# Paired swaps on a helical minibinder against a PEBP family protein

Target, a PEBP family protein from Micrococcales: MLEHLLGRLLKNVHSSEAKSCWYAPELAAPQTLQLSSTAFDDEGDIPLLHSGKGRGDNLSPALAWSDPPEETKQFLFILEDVDVPMPRPILHTVALISASRLGLEQGELSRESADIRFLPAAFGSRGYRGPRPLPQHGPHRYRFQLFALDRELGTDTPKFAKLLGKLDGRVLARGLYTGVQEQR

Starting binder, a minibinder of 65 residues: MSREERERRAERRVRRYARSPLGRLYYLYELLRWDPGDDEDPEFAQNRAAQFAAYLRVVRELARR

A model of the two together, with the target as the first chain:
Amino acid sequence: MLEHLLGRLLKNVHSSEAKSCWYAPELAAPQTLQLSSTAFDDEGDIPLLHSGKGRGDNLSPALAWSDPPEETKQFLFILEDVDVPMPRPILHTVALISASRLGLEQGELSRESADIRFLPAAFGSRGYRGPRPLPQHGPHRYRFQLFALDRELGTDTPKFAKLLGKLDGRVLARGLYTGVQEQR
Amino acid sequence: MSREERERRAERRVRRYARSPLGRLYYLYELLRWDPGDDEDPEFAQNRAAQFAAYLRVVRELARR
């Protein structure tokens, strides 16, 4: 298959992990949100159920987190693939989540959830886009990143770069949970 | 956001993410297969069309060199 050849040719090409949202100064904060999942262990394999259409069912995994700082007004959630053969990680999901939540049940990272607002991610997509790593390219790390904000972001759907500009000094706490998937 | 503005943003992304011939091929591969998600999202269809148009313009521009 052409994609398998592409994966082999690009096997040693990976995005710069330093370009991940996790290392953006605007998102710096104490890592005091403890994330967990019943779907997979941290740094563990993500089940096919949570893979994007054509590989899995595109159901978001269950995710839970510890109590945020009392001042928290909203969460920012970012899902990145940090191993794509591009200069920068690719954004699978960008979402604003109600501060009243301490987690997401399976499939709840969806446009049907009234307390979740999606911002544009890769190619302008909104919603959860599960793992579909390039075949023959090795394991890809998918970073589930949660940021507790001291304010609700406005009704506009800002561009991601403009969003970061609004967040400098506004992130109270953050958490990271990493899943891995490889398609042979 | 206007169509022209959407296309300009897309051109910047293509130039940033697809810097070599092989990298451009991978970018096209992802662009064409990226899951549209909910079929009722007309904004995604417009964004994808704009990005494909931007991709072709950038590749044609580089080929003139």
């Amino acid at each position: 298959m052409l994609e398998h050849l592409l994966g082999r040719l690009l096997k040693n090409v990976h995005s710069s992990e330093a370009k991940s949202c996790w290392y953006a100064p605007e998102l710096a904060a104490p890592q005091t949100l403890q994330l967990s999942s019943t779907a997979f262990d941290d740094e563990g394999d993500i089940p096919l159920l949570h893979s994007g259409k054509g590989r899995g069912d595109n159901l978001s995994p269950a995710l839970a987190w510890s109590d945020p700082p009392e001042e928290t007004k909203q969460f920012l959630f970012i899902l990145e693939d940090v191993d794509v053969p591009m200069p920068r990680p690719i954004l699978h999901t960008v979402a604003l989540i109600s501060a009243s939540r301490l987690g997401l049940e399976q499939g709840e990272l969806s446009r049907e959830s009234a307390d979740i607002r999606f911002l544009p991610a890769a190619f302008g997509s909104r919603g959860y886009r599960g793992p579909r790593p390039l075949p023959q390219h090795g394991p890809h790390r998918y970073r589930f990143q949660l940021f507790a904000l001291d304010r609700e972001l406005g009704t506009d759907t800002p561009k991601f770069a403009k969003l970061l500009g609004k967040l400098d000094g506004r992130v109270l706490a953050r958490g990271l949970y990493t899943g891995v998937q490889e398609q042979r | 956001m206007s169509r022209e503005e959407r296309e300009r943003r897309a051109e910047r992304r293509v130039r940033r993410y697809a810097r070599s011939p092989l990298g451009r091929l991978y970018y096209l591969y992802e662009l064409l297969r990226w899951d549209p998600g909910d079929d009722e999202d007309p904004e995604f269809a417009q964004n994808r069309a704009a990005q494909f148009a931007a991709y072709l313009r950038v590749v044609r521009e580089l080929a003139r060199r």

Every structure and outcome below is computed by a structure prediction model, and none has been checked by experiment.

## Y26W and L31K

Both swaps fall on the binder's second helix. In the starting binder, the first incumbent, Y26 lies against the target's L6, L10, P85, M86 and L134, while L31 rests on the target's F123. The first mutant replaces them with W26 and K31.

The binder bearing Y26W and L31K is predicted to underperform the incumbent by a wide margin. The model finds no reliable placement for either new side chain, so no contacts can be read. One possible reason is that K31 puts a charge where a greasy side chain met F123, but the two swaps cannot be separated.

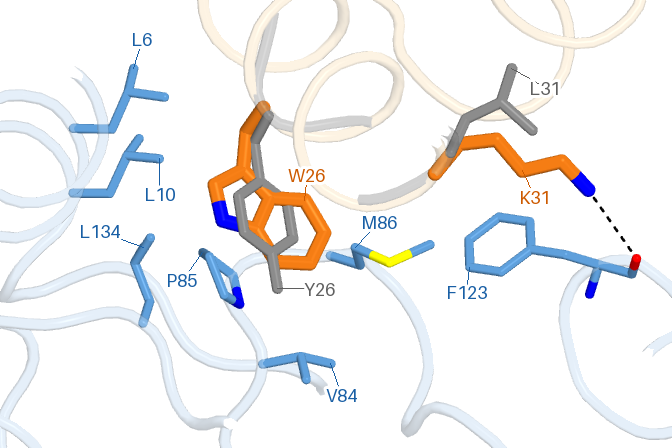
Close-up of Y26W and L31K, with the old side chains gray, the new ones orange and the target's residues, among them L10, M86 and F123, blue. Each close-up shows one of several predicted models, with close polar atoms joined by dashes; the description keeps to bonds found in a majority of the models.

## R33V and D35Q

R33, near the end of helix 2, engages the target's R132 despite their like charges: its backbone and its side chain both hydrogen-bond there, the latter to R132's backbone. D35, in the following loop, packs on the target's K53 and R129 and makes a backbone hydrogen bond to R129. The mutant carries V33 and Q35.

R33V and D35Q leave the binder's predicted hold on the target much looser than the incumbent's. Again the modelled interface is too uncertain to give contacts. The likely cost is polar: valine's side chain cannot hydrogen-bond, and glutamine lacks the negative charge that suits K53 and R129.

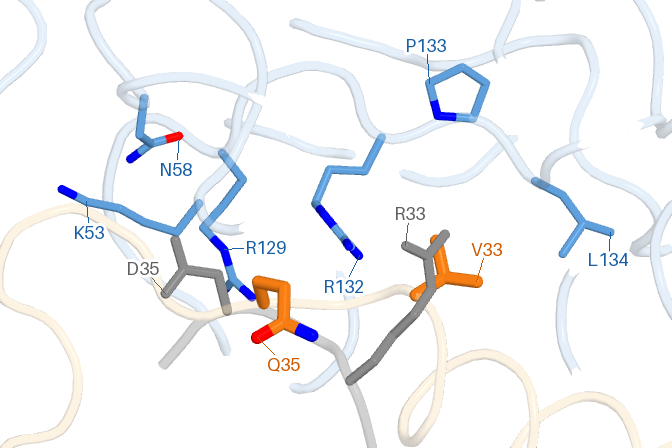
Close-up of R33V and D35Q near the target's K53, R129 and R132.

## E30I and L31R

E30 packs on the target's M86 and F123, and its neighbor L31 on F123. This mutant makes them I30 and R31.

The interaction made by the E30I and L31R mutant keeps about the strength of the incumbent, by prediction, and the incumbent stays. I30 loses M86 but holds F123, which R31 also still touches. The whole binder shifts: V14 gains the target's P87 and Y17 gains L10, while Y17 gives up R88 and F44 gives up S125. These gains and losses may simply offset each other.

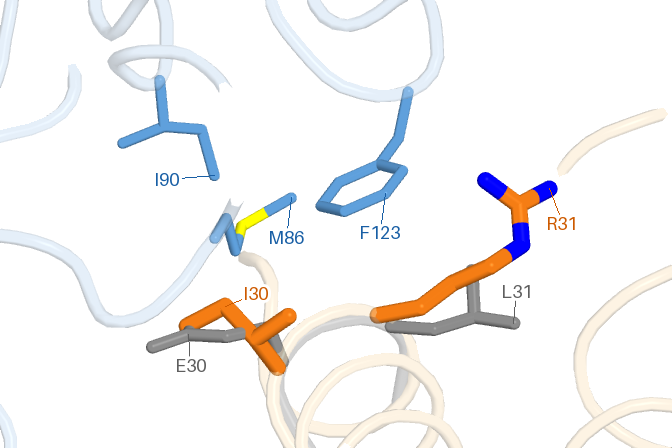
Close-up of E30I and L31R near the target's M86, I90 and F123.

## D35E and Q51H

D35 is the loop residue beside the target's K53 and R129. Q51, on helix 3, packs on the target's F123. The swaps lengthen the acid and put an aromatic ring in place of the amide.

For D35E with Q51H, the predicted outcome is a binder likely on par with the incumbent, which is retained. E35 keeps its backbone hydrogen bond to R129 but loses its packing on K53 and R129, and P36 loses its own backbone bond to R129. H51 still packs on F123. Both swaps are mild, one preserving charge and the other polarity, which may be why little changes.

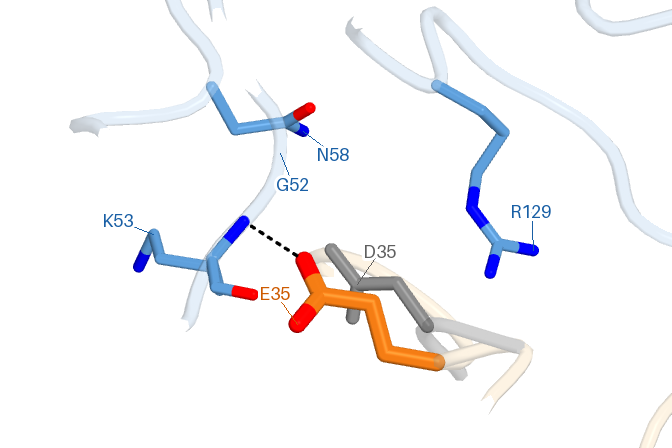
Close-up of D35E near the target's K53, N58 and R129.

## W34Y and P36F

W34, in the loop after helix 2, packs on the target's I90, H92, A122, F123 and R129, and its side chain hydrogen-bonds to S125 and to the backbone of A122. P36 offers a backbone hydrogen bond to R129. The mutant has Y34 and F36.

With W34Y and P36F, modelled affinity for the target worsens. Y34 hydrogen-bonds to S125 and R129 but no longer reaches I90, H92 or A122, and F36 only grazes F123 and S125. Tyrosine's smaller ring probably covers less of the target than tryptophan's, though P36F may share the blame.

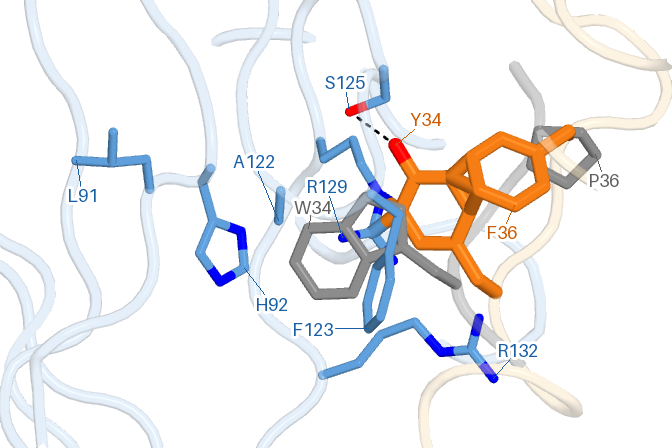
Close-up of W34Y and P36F near the target's H92, A122, F123, S125 and R129.

## R9D and R16Q

Both residues belong to helix 1. R9 sits near the target's K159, positive facing positive. R16 lies along the target's R88, another pairing of like charges. The swaps reverse the first charge and remove the second.

My read on R9D with R16Q is a probable gain in predicted affinity. D9 forms a salt bridge with K159, and Q16 still packs on R88 without the repulsion. Elsewhere, D39 gains a salt bridge with the target's R111. Better charge matching is the likely reason, though the share of each swap is unknown. The new incumbent carries D9 and Q16.

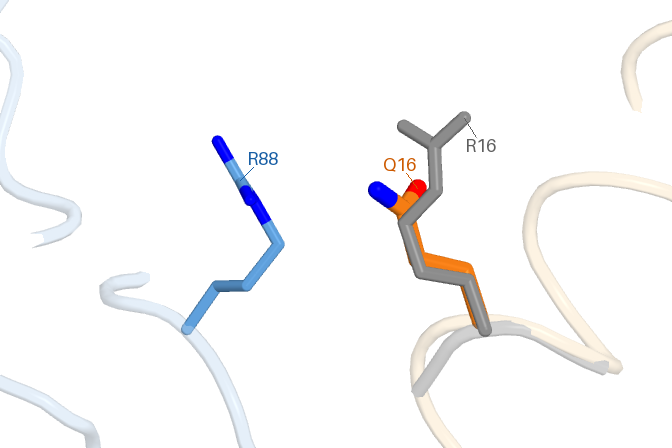
Close-up of R16Q near the target's R88.

## W34D and E43W

The loop residue W34 still has its broad contact with I90, H92, A122, F123 and R129. E43, on helix 3, only brushes the target's R126. This mutant removes the tryptophan from one position and adds one at the other.

The binder bearing W34D and E43W is predicted to fall far short of the incumbent. D34 keeps none of the old contacts and makes only a backbone hydrogen bond to R132. W43 packs on P120 and R126, and the binder's pose shifts. A small, charged aspartate probably cannot replace a large aromatic here, and the new tryptophan does not make up for it.

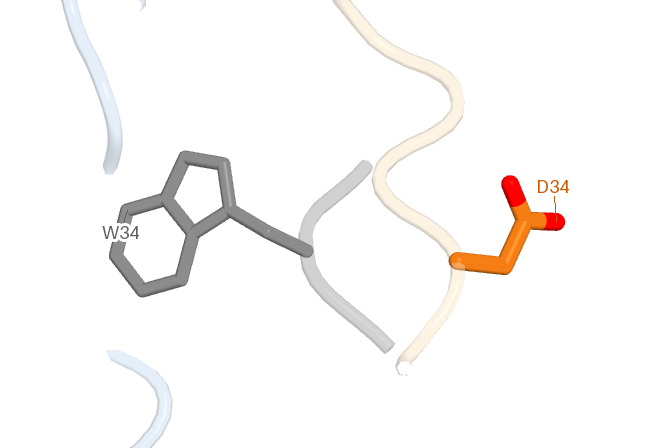
Close-up of W34D, with the old binder laid onto the new pose and no target residue close enough to be drawn.

## G23Q and Y29L

On helix 2, G23 has no steady contact with the target. Y29 hydrogen-bonds to the target's E3 and packs on E3, L6 and L134. The mutant carries Q23 and L29.

G23Q and Y29L leave the predicted hold on the target about as it was, and the incumbent stands. L29 touches only E3, and its hydrogen bond is gone. Q23's side chain, however, now hydrogen-bonds to the backbone of the target's P85, which may offset that loss.

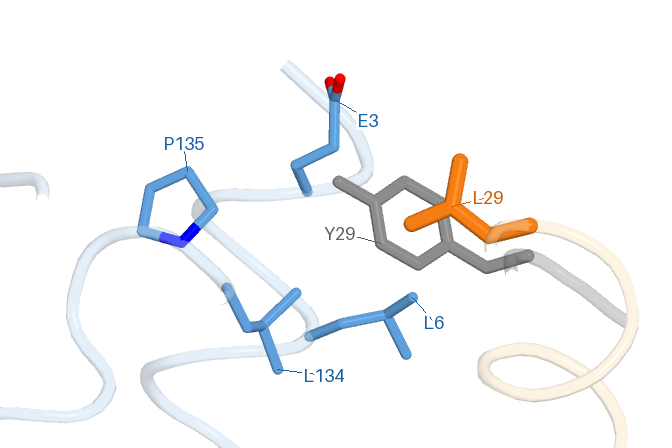
Close-up of Y29L near the target's E3, L6 and L134.

## N47S and Q51H

These two positions face the target's F123 from helix 3. N47 barely meets F123 and G124, while Q51 packs on F123. The swaps introduce S47 and H51.

The interaction made by the N47S and Q51H mutant gains strength over the incumbent, by prediction. S47's side chain hydrogen-bonds to the backbone of F123, and H51 keeps its packing there, although W34 loses its bond to the backbone of A122. The new serine bond is the likeliest source of the gain, but no mutant isolates it. S47 and H51 join D9 and Q16 in the new incumbent.

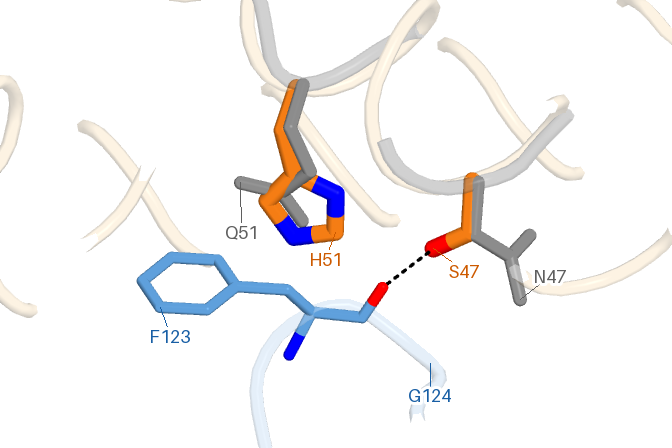
Close-up of N47S and Q51H near the target's F123 and G124.

## L31A and R48F

L31 packs on the target's F123 from helix 2, and R48 makes slight contact with the same residue from helix 3. The mutant shortens the first to alanine and turns the second into phenylalanine.

For L31A with R48F, the predicted outcome is a binder likely much looser than the incumbent. Yet A31 still packs on F123 and F48 still skims it. W34 even regains its bond to the backbone of A122, while R19 loses the target's P87. These contacts do not explain so large a drop.

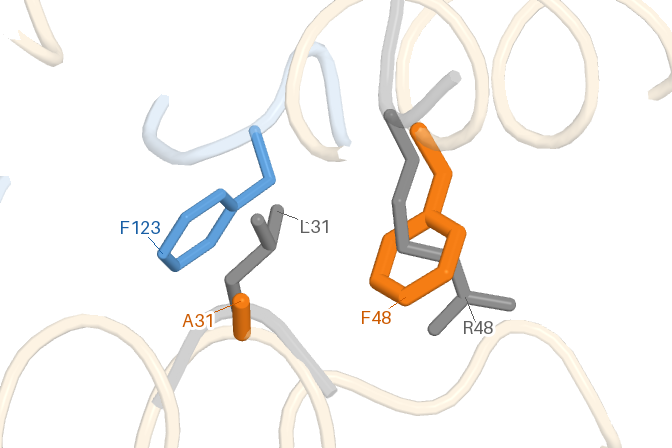
Close-up of L31A and R48F near the target's F123.

## Y27A and D35E

Y27, on helix 2, packs on the target's M86 and F123. D35 packs on R129 and hydrogen-bonds to it through its backbone. The swaps cut Y27 back to alanine and lengthen D35.

With Y27A and D35E, modelled affinity for the target worsens sharply. A27 has no steady contact left, whereas E35 keeps its backbone bond to R129 but not its packing. W34 also loses its bond to S125. The missing aromatic ring is the likeliest cause, with D35E a possible contributor.

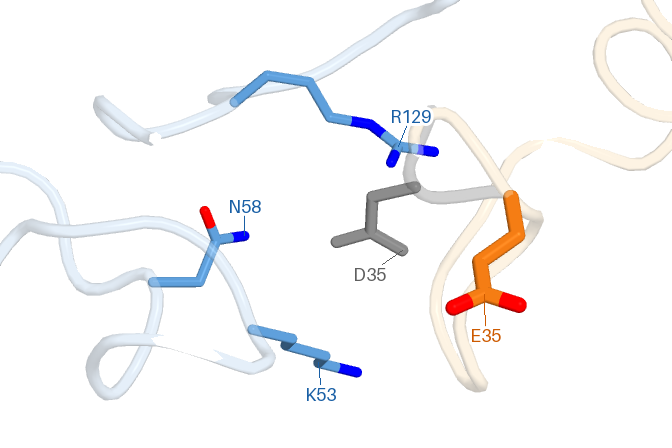
Close-up of D35E near the target's K53, N58 and R129.

## Y29I and E30A

Y29 bonds to the target's E3 and packs on E3, L6 and L134. Beside it, E30 packs on M86 and F123. The mutant carries I29 and A30.

My read on Y29I with E30A is a probable loss in predicted affinity. I29 packs on L2 and E3 only, and A30 keeps F123 but not M86. R33 gains a salt bridge with E3 but loses its side-chain bond to the backbone of R132. The smaller side chains probably cover less of the target.

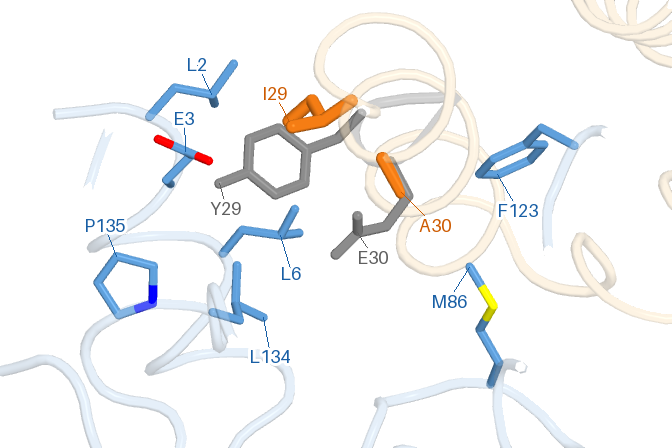
Close-up of Y29I and E30A near the target's E3, L6, M86, F123 and L134.

## L31Y and D35E

L31 and D35 appear together here: the first packs on the target's F123, the second on R129. The swaps are to tyrosine and glutamate.

The binder bearing L31Y and D35E is predicted to underperform the incumbent. Y31 still packs on F123, and E35 keeps only its backbone bond to R129. Nearby, Y27 loses M86 and W34 loses its bond to S125. These lost neighboring contacts may account for the result, but neither swap can be singled out.

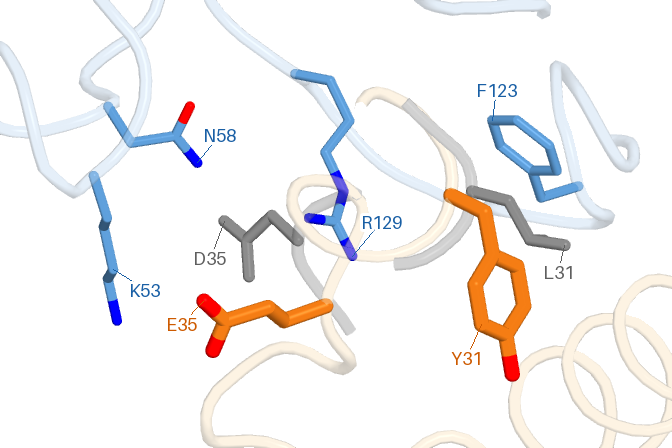
Close-up of L31Y and D35E near the target's K53, F123 and R129.

## M1Y and L31Y

M1, at the binder's start, packs on the target's K159, and L31 again sits on F123. Both become tyrosine.

M1Y and L31Y leave the predicted hold on the target looser than the incumbent's. Y1 actually extends its contact to P158 as well as K159, and Y31 stays on F123. The contacts therefore offer no clear explanation.

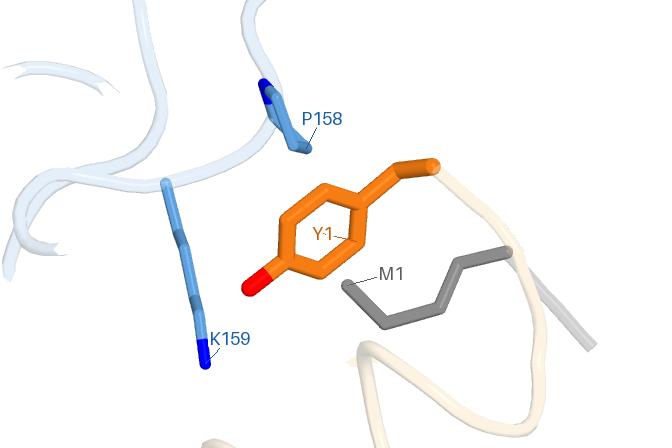
Close-up of M1Y near the target's P158 and K159.

## D35E and S47T

D35 packs on the target's R129, and S47 hydrogen-bonds through its side chain to the backbone of F123. The mutant adds one methylene at the first position and one methyl at the second.

The interaction made by the D35E and S47T mutant loses much of its strength against the incumbent, by prediction. T47 packs on G124 but no longer bonds to F123, and E35 again keeps only its backbone bond. D39 also loses its salt bridge with R111. Threonine's extra bulk may disturb the serine's bond, though D35E clouds the case.

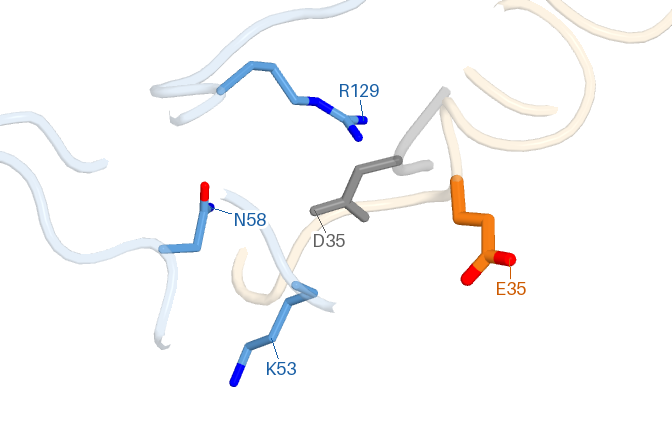
Close-up of D35E near the target's K53, N58 and R129.

## The final design

The best design overall carries R9D, R16Q, N47S and Q51H, and is predicted to bind far more tightly than the starting binder.

Final binder: MSREERERDAERRVRQYARSPLGRLYYLYELLRWDPGDDEDPEFAQSRAAHFAAYLRVVRELARR

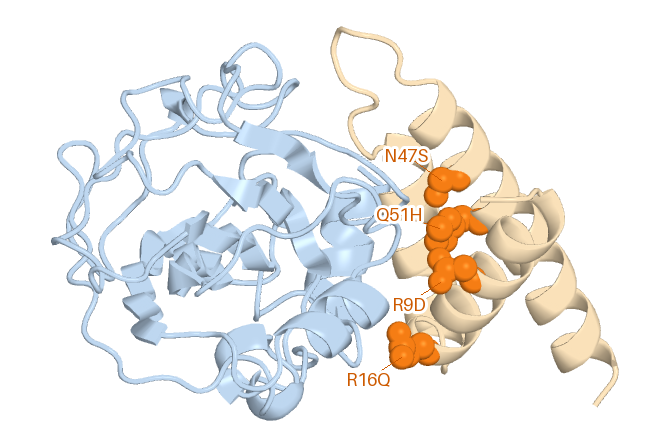
The whole final complex, with the target pale blue, the binder pale orange and the side chains that differ from the start shown as orange spheres.

## What this target wants from a binder

The predictions favor a large aromatic at binder position 34, where tryptophan spans the target's I90, H92, A122, F123 and R129. Both replacements tried there, tyrosine and aspartate, come with losses. They also favor keeping Y27 against M86 and F123, since its removal accompanies a large drop.

Around F123, leucine at position 31 remains the safest choice. Arginine is tolerated beside E30I, but lysine, alanine and tyrosine all appear in weaker mutants, for reasons the contacts leave unclear. At position 47 a small hydroxyl side chain is favored: serine can bond to F123's backbone, while the bulkier threonine loses that bond.

The target's face is rich in lysine and arginine, so charge matters. The predictions favor an acid at position 9, facing K159, and a neutral polar side chain at position 16, along R88; positive charge at either is best avoided. At position 35, aspartate is the better-supported acid. Glutamate holds level once, beside Q51H, but accompanies losses in every other pairing, and glutamine fares badly beside R33V. R33 itself seems worth keeping for its hydrogen bonds to R132, despite the like charges.

Y29 is a softer case: leucine is tolerated beside G23Q, while isoleucine is weaker beside E30A. Because every mutant here changes two residues at once, these lessons are strongest where several mutants agree, and single swaps would be needed to settle the rest.